Mutations in an antibody Fv directed at a bacterial ABM domain-containing protein

The target was a bacterial ABM domain-containing protein: MIALVVTINIKPGFKDQFMASMMGDARGSNNDEPGCLRFDVLQDNEDENQIHLYEIYKDDAAVEAHRNAPHYVKWREECKDWFATENVRRLATPVYPPPEKWEKRAPVD

The starting Fv (each chain numbered sequentially, with HC or LC marking heavy- or light-chain residues and target residues left unmarked) was: VH: QVQLVQSGAEVKKPGASVKVSCKAFGYTFTDHMIHWVRQAPGQGLEWVGWISPSSGTTNYAQKFQGRVTMTRDTSISTAYMELSRLRSDDTAVYYCARYDILYYNFDIWGQGTMVTVSS VL: DIQMTQSPSSVSASVGDRVTIACRASESIQKDLNWYQQRPGKAPQLLIYAAYKLASGVPSRFSGSGSGTDFTLTINSLQPEDFATYYCQQTFYGPSTFGGGTKLEIK

Co-folded model of the target and the binder:
Amino acid sequence: MIALVVTINIKPGFKDQFMASMMGDARGSNNDEPGCLRFDVLQDNEDENQIHLYEIYKDDAAVEAHRNAPHYVKWREECKDWFATENVRRLATPVYPPPEKWEKRAPVD
Amino acid sequence: QVQLVQSGAEVKKPGASVKVSCKAFGYTFTDHMIHWVRQAPGQGLEWVGWISPSSGTTNYAQKFQGRVTMTRDTSISTAYMELSRLRSDDTAVYYCARYDILYYNFDIWGQGTMVTVSS
Amino acid sequence: DIQMTQSPSSVSASVGDRVTIACRASESIQKDLNWYQQRPGKAPQLLIYAAYKLASGVPSRFSGSGSGTDFTLTINSLQPEDFATYYCQQTFYGPSTFGGGTKLEIK
């Protein structure tokens, strides 16, 4: 089980467009990827142009499947010019809850 | 020291199969995907596919679908690539490589296994 | 599949020269491009990742640049150990694809 913790700095003036595209990636990941257990989009409370992603995948193959997913590819193309800085990505191992307690989140509209 | 050590050179006839091994040392084998890449004599690099040692999940290049099988044995930290119905244009050096999922690169490569297919 | 095109296919140069190698992707891959060095008879080795980041232990005479579709590897002040074949690789999404290689030969 793999966690990805991502911090994104959105280019000032492009927040609305970025967030519209980001919701497509989030919905696709949560709803259409069997190996994506969580895909949470979090607004930073101090920087309106910064968001955090909390992603949980069942394994490394599921992370690779996300990278090839149509919704992810679409998001990367749509947002390519709206990143203020390089994304900060952290790979982590979920410790709590234990792996056997994780269930895939139900589809969310 | 982190390394991947591959099985020795193979000479095969057309129509045969070959199975190449790739043993991991110096890291937790199940923490990284293993990719297979081949190189025909005097030619460039061609991606064959990957295996997840943790799940056994595989993904193959379309060109090899139906002829390649990737497996692993986690008890001996070893990945395998089997290529069937060999033909002369399968003559190549076959490499295994460790995938760094955070940085999207092949950071450790095996020494290569020469597979020669001749009549 | 994303097609990767390298140019030139080979280049002759002398020790101390500056060499530039190009790689072009058939569609945007942002910065998801790696460079590998392969010395004769050896396995490839990671040289540069994310278009511009040097792998551990790689000398600063190597640099990478570019984004989108057009990428460049530059080698300043060539050394004897730099005569090798260089491959680019896209990692934007699967299947990962390599460029055709650029062979750097001693003049």

All structures and binding outcomes were computational predictions, and none was measured.

Trial 1. HC Ser52→Phe + HC Ile101→Glu + LC Thr91→Gly + LC Tyr93→Leu altered both chains. HC Ser52 had hydrogen-bonded to target Asp60, and HC Ile101 had rested on Asp60, Val63 and Leu91. The LC Thr91 backbone had bonded to Arg67, while LC Tyr93 lay against Asn68 and Val73. Predicted affinity decreased sharply, and no reliable pose emerged. Placing a carboxylate beside an acid and hydrophobic side chains was one possible cause.

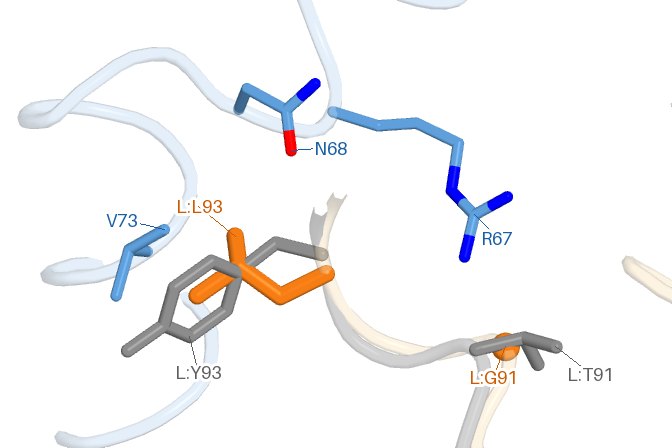
LC Thr91→Gly + LC Tyr93→Leu overlaid on the earlier pose near Arg67, Asn68 and Val73, with old side chains gray, new ones orange and target residues blue. Dashes in these pictures mark polar contacts in a single prediction; only those that persist from model to model count as bonds in the text.

Trial 2. LC Thr91→Tyr, made alone on the starting design, replaced a residue whose backbone bonded to Arg67. Predicted affinity increased, and this became the best design so far. The tyrosine only grazed Arg67, but LC Phe92 gained a backbone bond to Arg76 and contact with Lys80, and LC Gln30 traded a bond to Arg76 for one to the Lys80 backbone. The benefit was probably indirect, through repositioning of neighboring residues.

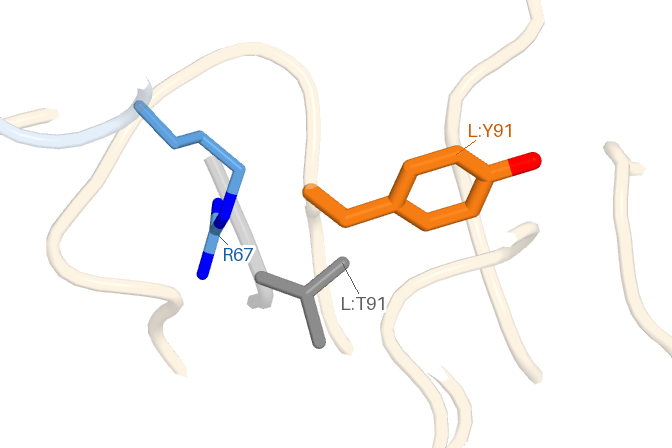
LC Thr91→Tyr beside target Arg67.

Trial 3. LC Tyr93→Phe removed the hydroxyl from a side chain that now touched Tyr72, Val73, Arg76 and Glu77 and hydrogen-bonded to Glu77. A predicted loss followed, and the mutation was dropped. Phenylalanine kept only the Arg76 contact, suggesting that the hydroxyl had anchored the ring along this helix.

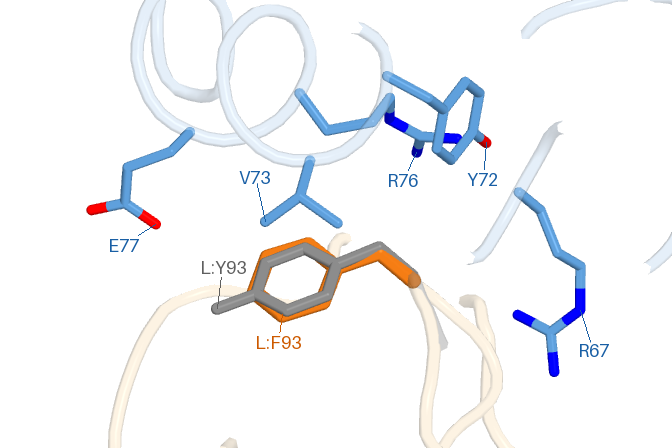
LC Tyr93→Phe among target Tyr72, Val73, Arg76 and Glu77.

Trial 4. LC Ser96→Asp put a charge where serine had hydrogen-bonded to Arg67. Predicted affinity was essentially unchanged, so serine stayed. The aspartate formed a salt bridge with Arg67 but sat near Glu64, which lost its contacts with HC Tyr99. Attraction and repulsion may have canceled.

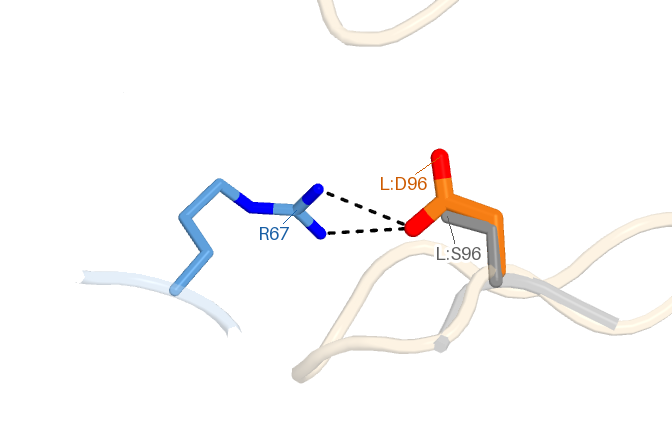
LC Ser96→Asp beside target Arg67.

Trial 5. LC Pro95→His + LC Ser96→Glu replaced a proline that brushed Asn68 and the serine bonded to Arg67. Predicted affinity decreased, and neither was kept. The histidine remained marginal, while the glutamate paired with Arg67 close to Glu64, and HC Ile101 lost contact with Val63. Either the longer acid or the loss of proline's rigidity could have been responsible.

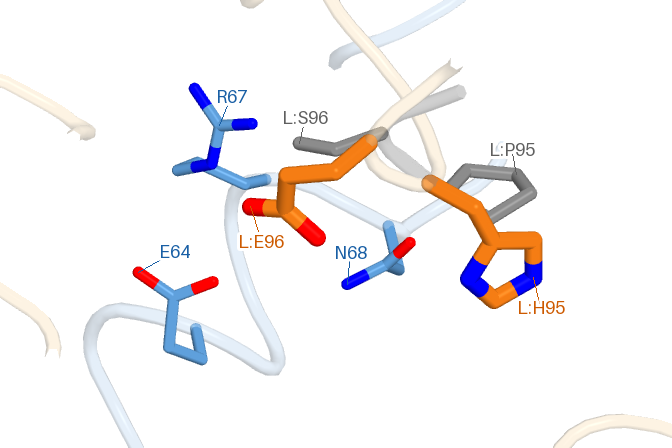
LC Pro95→His + LC Ser96→Glu near target Glu64, Arg67 and Asn68.

Trial 6. HC Ser52→Tyr + LC Ser96→Glu exchanged serines that hydrogen-bonded to Asp60 and Arg67, respectively. The pair was discarded after a large predicted loss. The tyrosine lay across Asp59, Asp60 and Ala61 without the hydrogen bond, and the glutamate again bridged to Arg67 near Glu64. HC Tyr99 lost its bonds to Glu64 and Arg67, so the added packing apparently failed to repay a disrupted polar network.

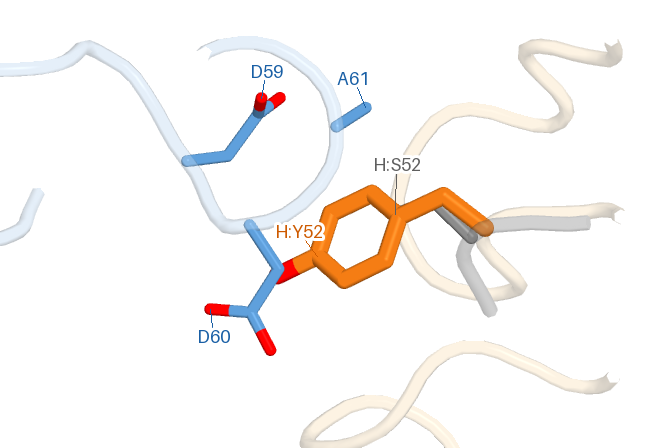
HC Ser52→Tyr against target Asp59, Asp60 and Ala61.

Trial 7. HC Met33→Asn + LC Gln30→Trp changed a methionine resting on Asp60 and Glu64, and a glutamine that bonded to the Lys80 backbone and touched Phe83. Predicted affinity fell far below that of the best design so far. The asparagine bonded to Asp60, Ala61 and Glu64, and the tryptophan reached Phe83, Thr85 and Glu86. However, HC Ser52 and HC Tyr99 lost their hydrogen bonds, so the new bonds may have displaced more useful ones.

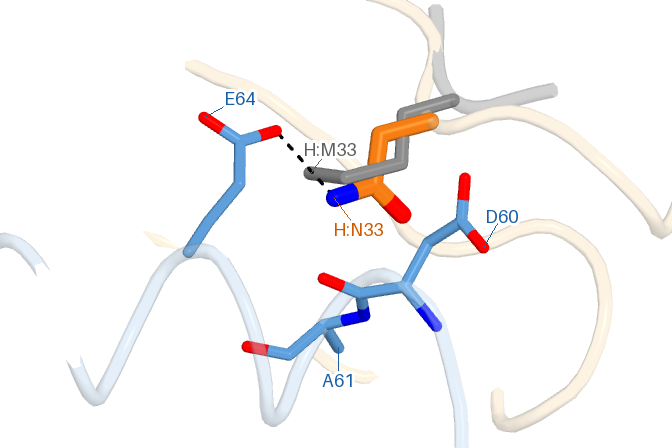
HC Met33→Asn near target Asp60, Ala61 and Glu64.

Trial 8. HC Ser52→Asp + HC Leu102→Ile + LC Phe92→Pro + LC Pro95→Leu came together. The serine had bonded to Asp60 and the proline had brushed Asn68. HC Leu102 had touched Arg89 and Leu91, and LC Phe92 had touched Arg76 and Lys80, each with a backbone bond to its arginine. Predicted affinity dropped steeply, and nothing was retained. No dependable pose was available to explain this, although an acid facing Asp60 was a plausible liability.

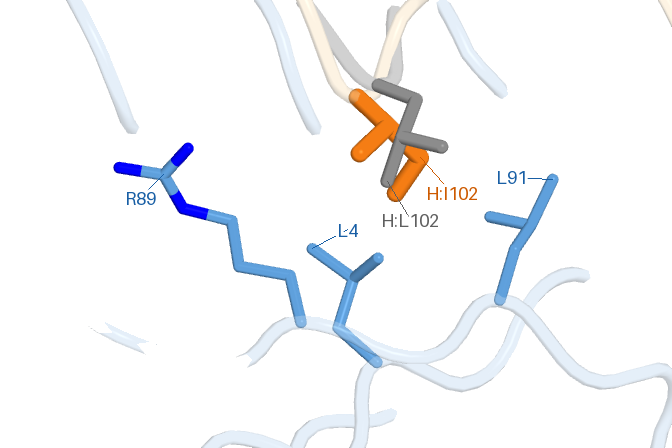
HC Leu102→Ile with target Leu4, Arg89 and Leu91.

Trial 9. HC Tyr99→Phe + LC Ser28→Thr altered a tyrosine bonded to Glu64 and Arg67 and a serine touching Lys80. The predicted loss was large, and both were dropped. The threonine kept the Lys80 contact, but the phenylalanine scarcely reached Glu64, and LC Ser96 lost its bond to Arg67. The missing hydroxyl was the likelier cause, though it was not tested alone.

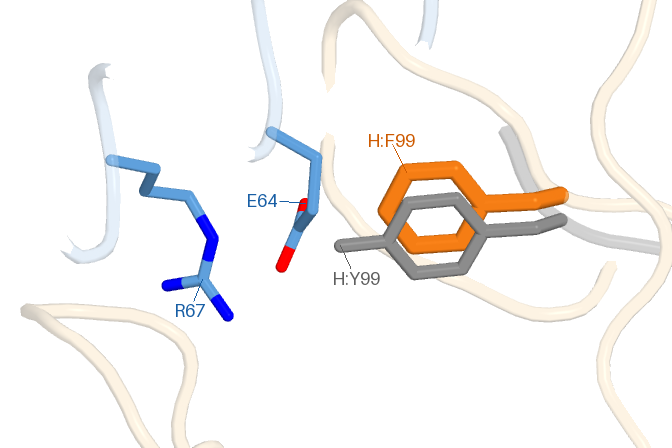
HC Tyr99→Phe beside target Glu64 and Arg67.

Trial 10. HC Tyr99→Leu + LC Phe92→Arg replaced the same tyrosine and the ring lying on Arg76 and Lys80. Predicted affinity decreased greatly, leaving the best design so far unchanged. The leucine made no lasting contact, and HC Leu102 and HC Tyr104 lost their bonds to Arg89. The new arginine kept the backbone bond to Arg76 but brought a like charge beside it, which probably compounded the damage.

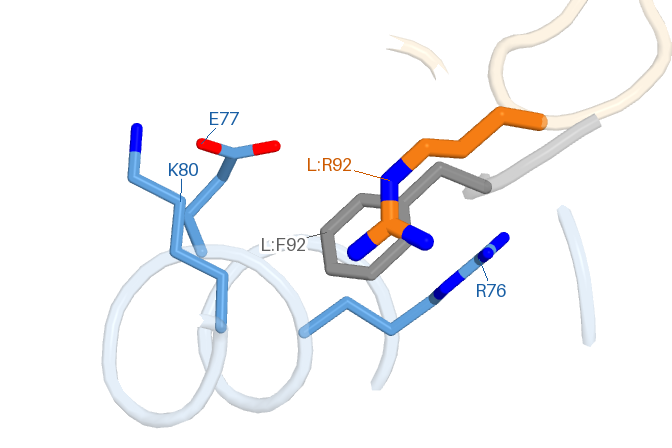
LC Phe92→Arg near target Arg76, Glu77 and Lys80.

Trial 11. HC Asp31→Arg + HC Ser52→Val + HC Thr57→Tyr + LC Asp32→Gln changed residues that had, respectively, grazed Asp60, bonded to Asp60, rested on Ala61 and formed a salt bridge with Arg76. A large predicted loss ruled the set out. The arginine and tyrosine hardly met the target, the valine touched Ala61, and the glutamine offered Arg76 only a neutral hydrogen bond. Giving up the serine bond and the salt bridge plausibly contributed.

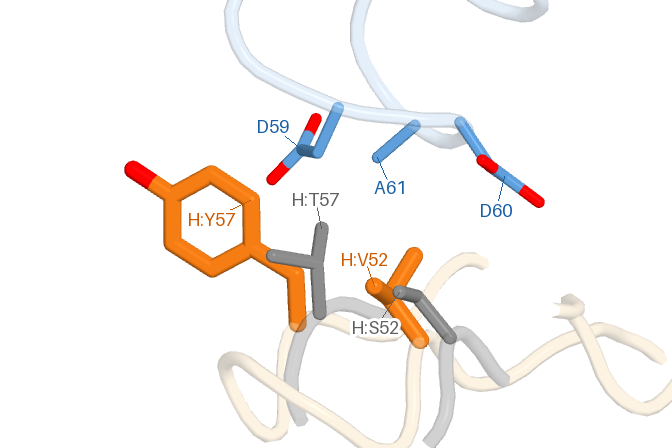
HC Ser52→Val + HC Thr57→Tyr near target Asp59, Asp60 and Ala61.

Trial 12. HC Ile101→Leu + LC Asp32→Glu modified an isoleucine lying on Val63 and Leu91 and the acid paired with Arg76. The result was a predicted gain, and both were carried forward. The leucine kept those contacts, reached Asp60 and added a backbone bond to Arg89, while the glutamate preserved the salt bridge. Changing shape while conserving chemistry seemed to improve the fit, though neither mutation could be credited separately.

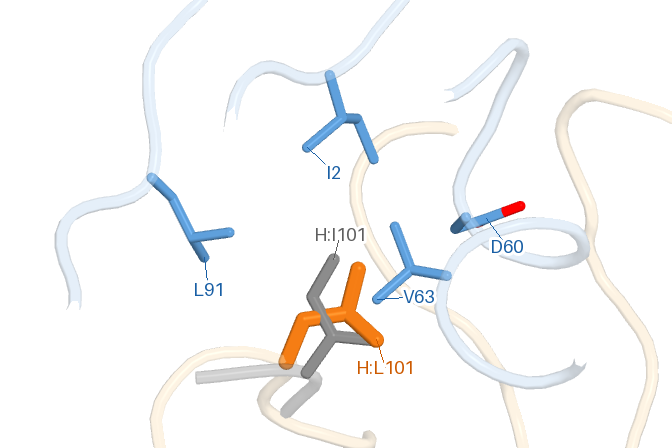
HC Ile101→Leu among target Ile2, Asp60, Val63 and Leu91.

Trial 13. HC Ser52→Asn + HC Leu102→Ser + LC Gln30→Phe + LC Glu32→Asp affected, in order, the bond to Asp60, the contacts with Arg89 and Leu91, those with Lys80 and Phe83, and the Arg76 salt bridge. Predicted affinity decreased sharply, and the set was discarded. The complex could not be modeled reliably, so the cause stayed uncertain, although serine would have offered Leu91 little hydrophobic surface.

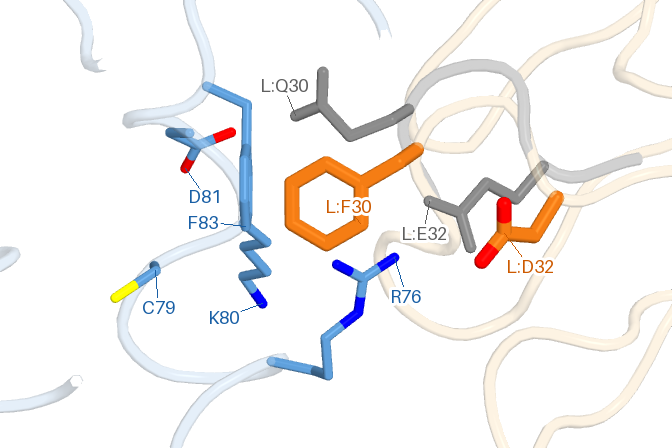
LC Gln30→Phe + LC Glu32→Asp overlaid on the earlier pose near target Arg76, Lys80 and Phe83.

Trial 14. In HC His32→Pro + HC Leu102→Tyr + LC Gly94→Ala + LC Ser96→Met, the histidine had skimmed Asp60, the leucine had engaged Arg89 and Leu91, and both LC residues had bonded to Arg67. None was kept, as the predicted loss was large. The tyrosine retained the Arg89 backbone bond and Leu91 contact, the alanine touched Asn68, and the methionine found no steady partner. Lost bonds to Arg67, Glu64 and Glu77 probably mattered.

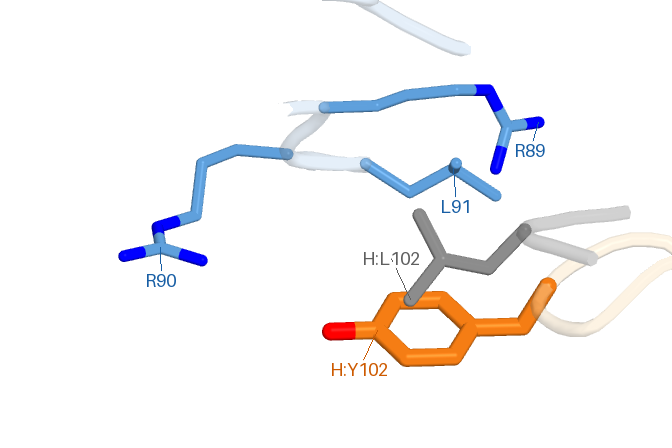
HC Leu102→Tyr along target Arg89, Arg90 and Leu91.

Trial 15. HC Trp50→Asn + HC Tyr104→Trp + LC Tyr93→Trp + LC Pro95→Ser changed three aromatics and the proline near Asn68. HC Trp50 had covered Ala61 and Glu64, HC Tyr104 had touched Arg67 and bonded to Arg89, and LC Tyr93 had bonded to Glu77. Predicted affinity fell steeply, and the set was dropped. The asparagine made no stable contact, and the serine stayed peripheral. Both new tryptophans packed against the target without the tyrosines' hydrogen bonds, suggesting that larger rings could not offset the lost interactions.

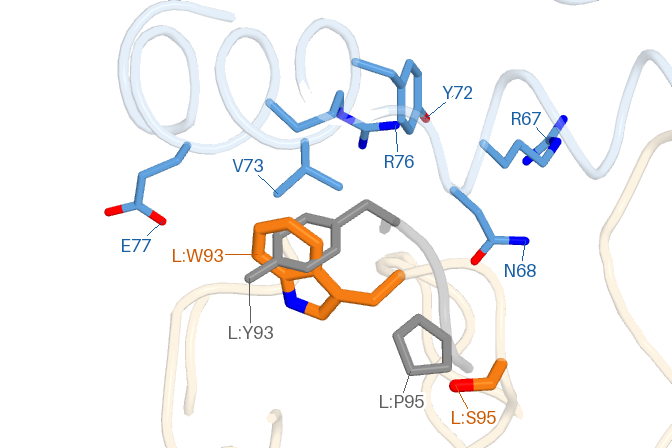
LC Tyr93→Trp + LC Pro95→Ser near target Asn68, Val73 and Glu77.

Trial 16. HC Met33→Ile + HC Tyr104→Arg + LC Phe92→Tyr + LC Gly94→Ser spanned both chains. The methionine had touched Asp60 and Glu64, the tyrosine Arg67 and Arg89, and the phenylalanine Arg76 and Lys80, while the glycine had bonded to the Arg67 backbone. Predicted affinity increased, and all four were kept. HC Ile33 still touched Asp60, LC Tyr92 held Arg76, and LC Ser94 bonded to Asn68. New bonds also joined HC Ser54 to Asp60 and the HC Leu101 backbone to Arg67, in place of Arg89. These may have outweighed the placement of HC Arg104 against Arg67 and near Arg76, but the contacts did not fully explain the gain.

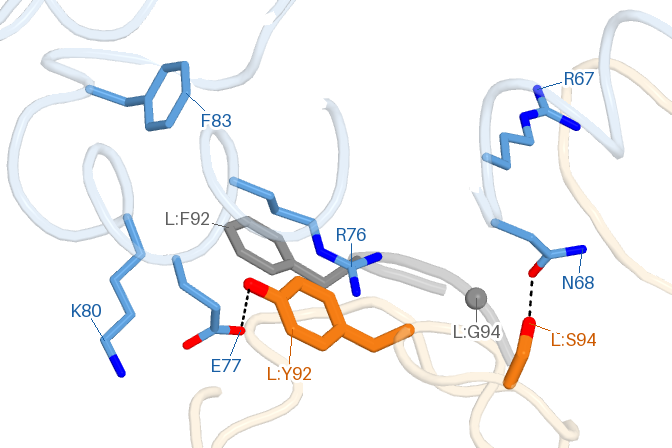
LC Phe92→Tyr + LC Gly94→Ser near target Arg67, Asn68, Arg76 and Lys80.

The best design overall carried HC Met33→Ile + HC Ile101→Leu + HC Tyr104→Arg + LC Asp32→Glu + LC Thr91→Tyr + LC Phe92→Tyr + LC Gly94→Ser, with a large predicted gain over the start and a confidently modeled interface: VH: QVQLVQSGAEVKKPGASVKVSCKAFGYTFTDHIIHWVRQAPGQGLEWVGWISPSSGTTNYAQKFQGRVTMTRDTSISTAYMELSRLRSDDTAVYYCARYDLLYRNFDIWGQGTMVTVSS VL: DIQMTQSPSSVSASVGDRVTIACRASESIQKELNWYQQRPGKAPQLLIYAAYKLASGVPSRFSGSGSGTDFTLTINSLQPEDFATYYCQQYYYSPSTFGGGTKLEIK

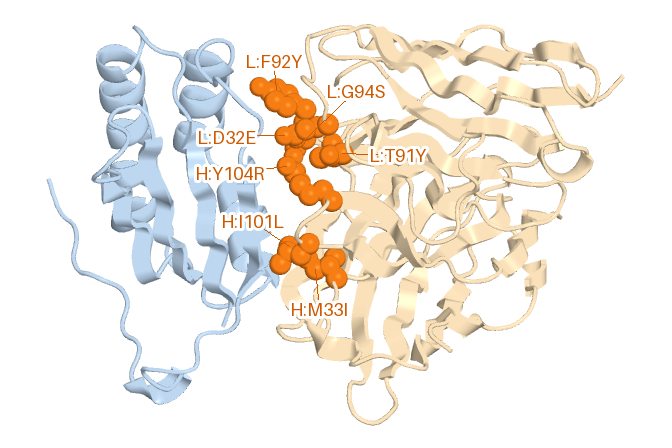
The final complex, with the target pale blue, the binder pale orange and the mutated side chains as orange spheres.

The predictions favored neutral hydrogen-bond donors against the target's helical acids: HC Ser52 at Asp60, HC Tyr99 at Glu64 and LC Tyr93 at Glu77, of which only the last was tested alone. They also favored leucines at HC 101 and HC 102 over the surface around target Leu91, with HC Trp50 covering Ala61 and Glu64. In the light chain, they preferred tyrosine at LC 91, and every improved design kept an acid at LC 32 and an aromatic ring at LC 92 against Arg76.

The predictions argued against replacing HC Ser52, removing the hydroxyls of HC Tyr99 or LC Tyr93, or adding contacts at the expense of existing hydrogen bonds. An acid at LC 96 brought no predicted benefit, probably because reaching Arg67 also meant approaching Glu64.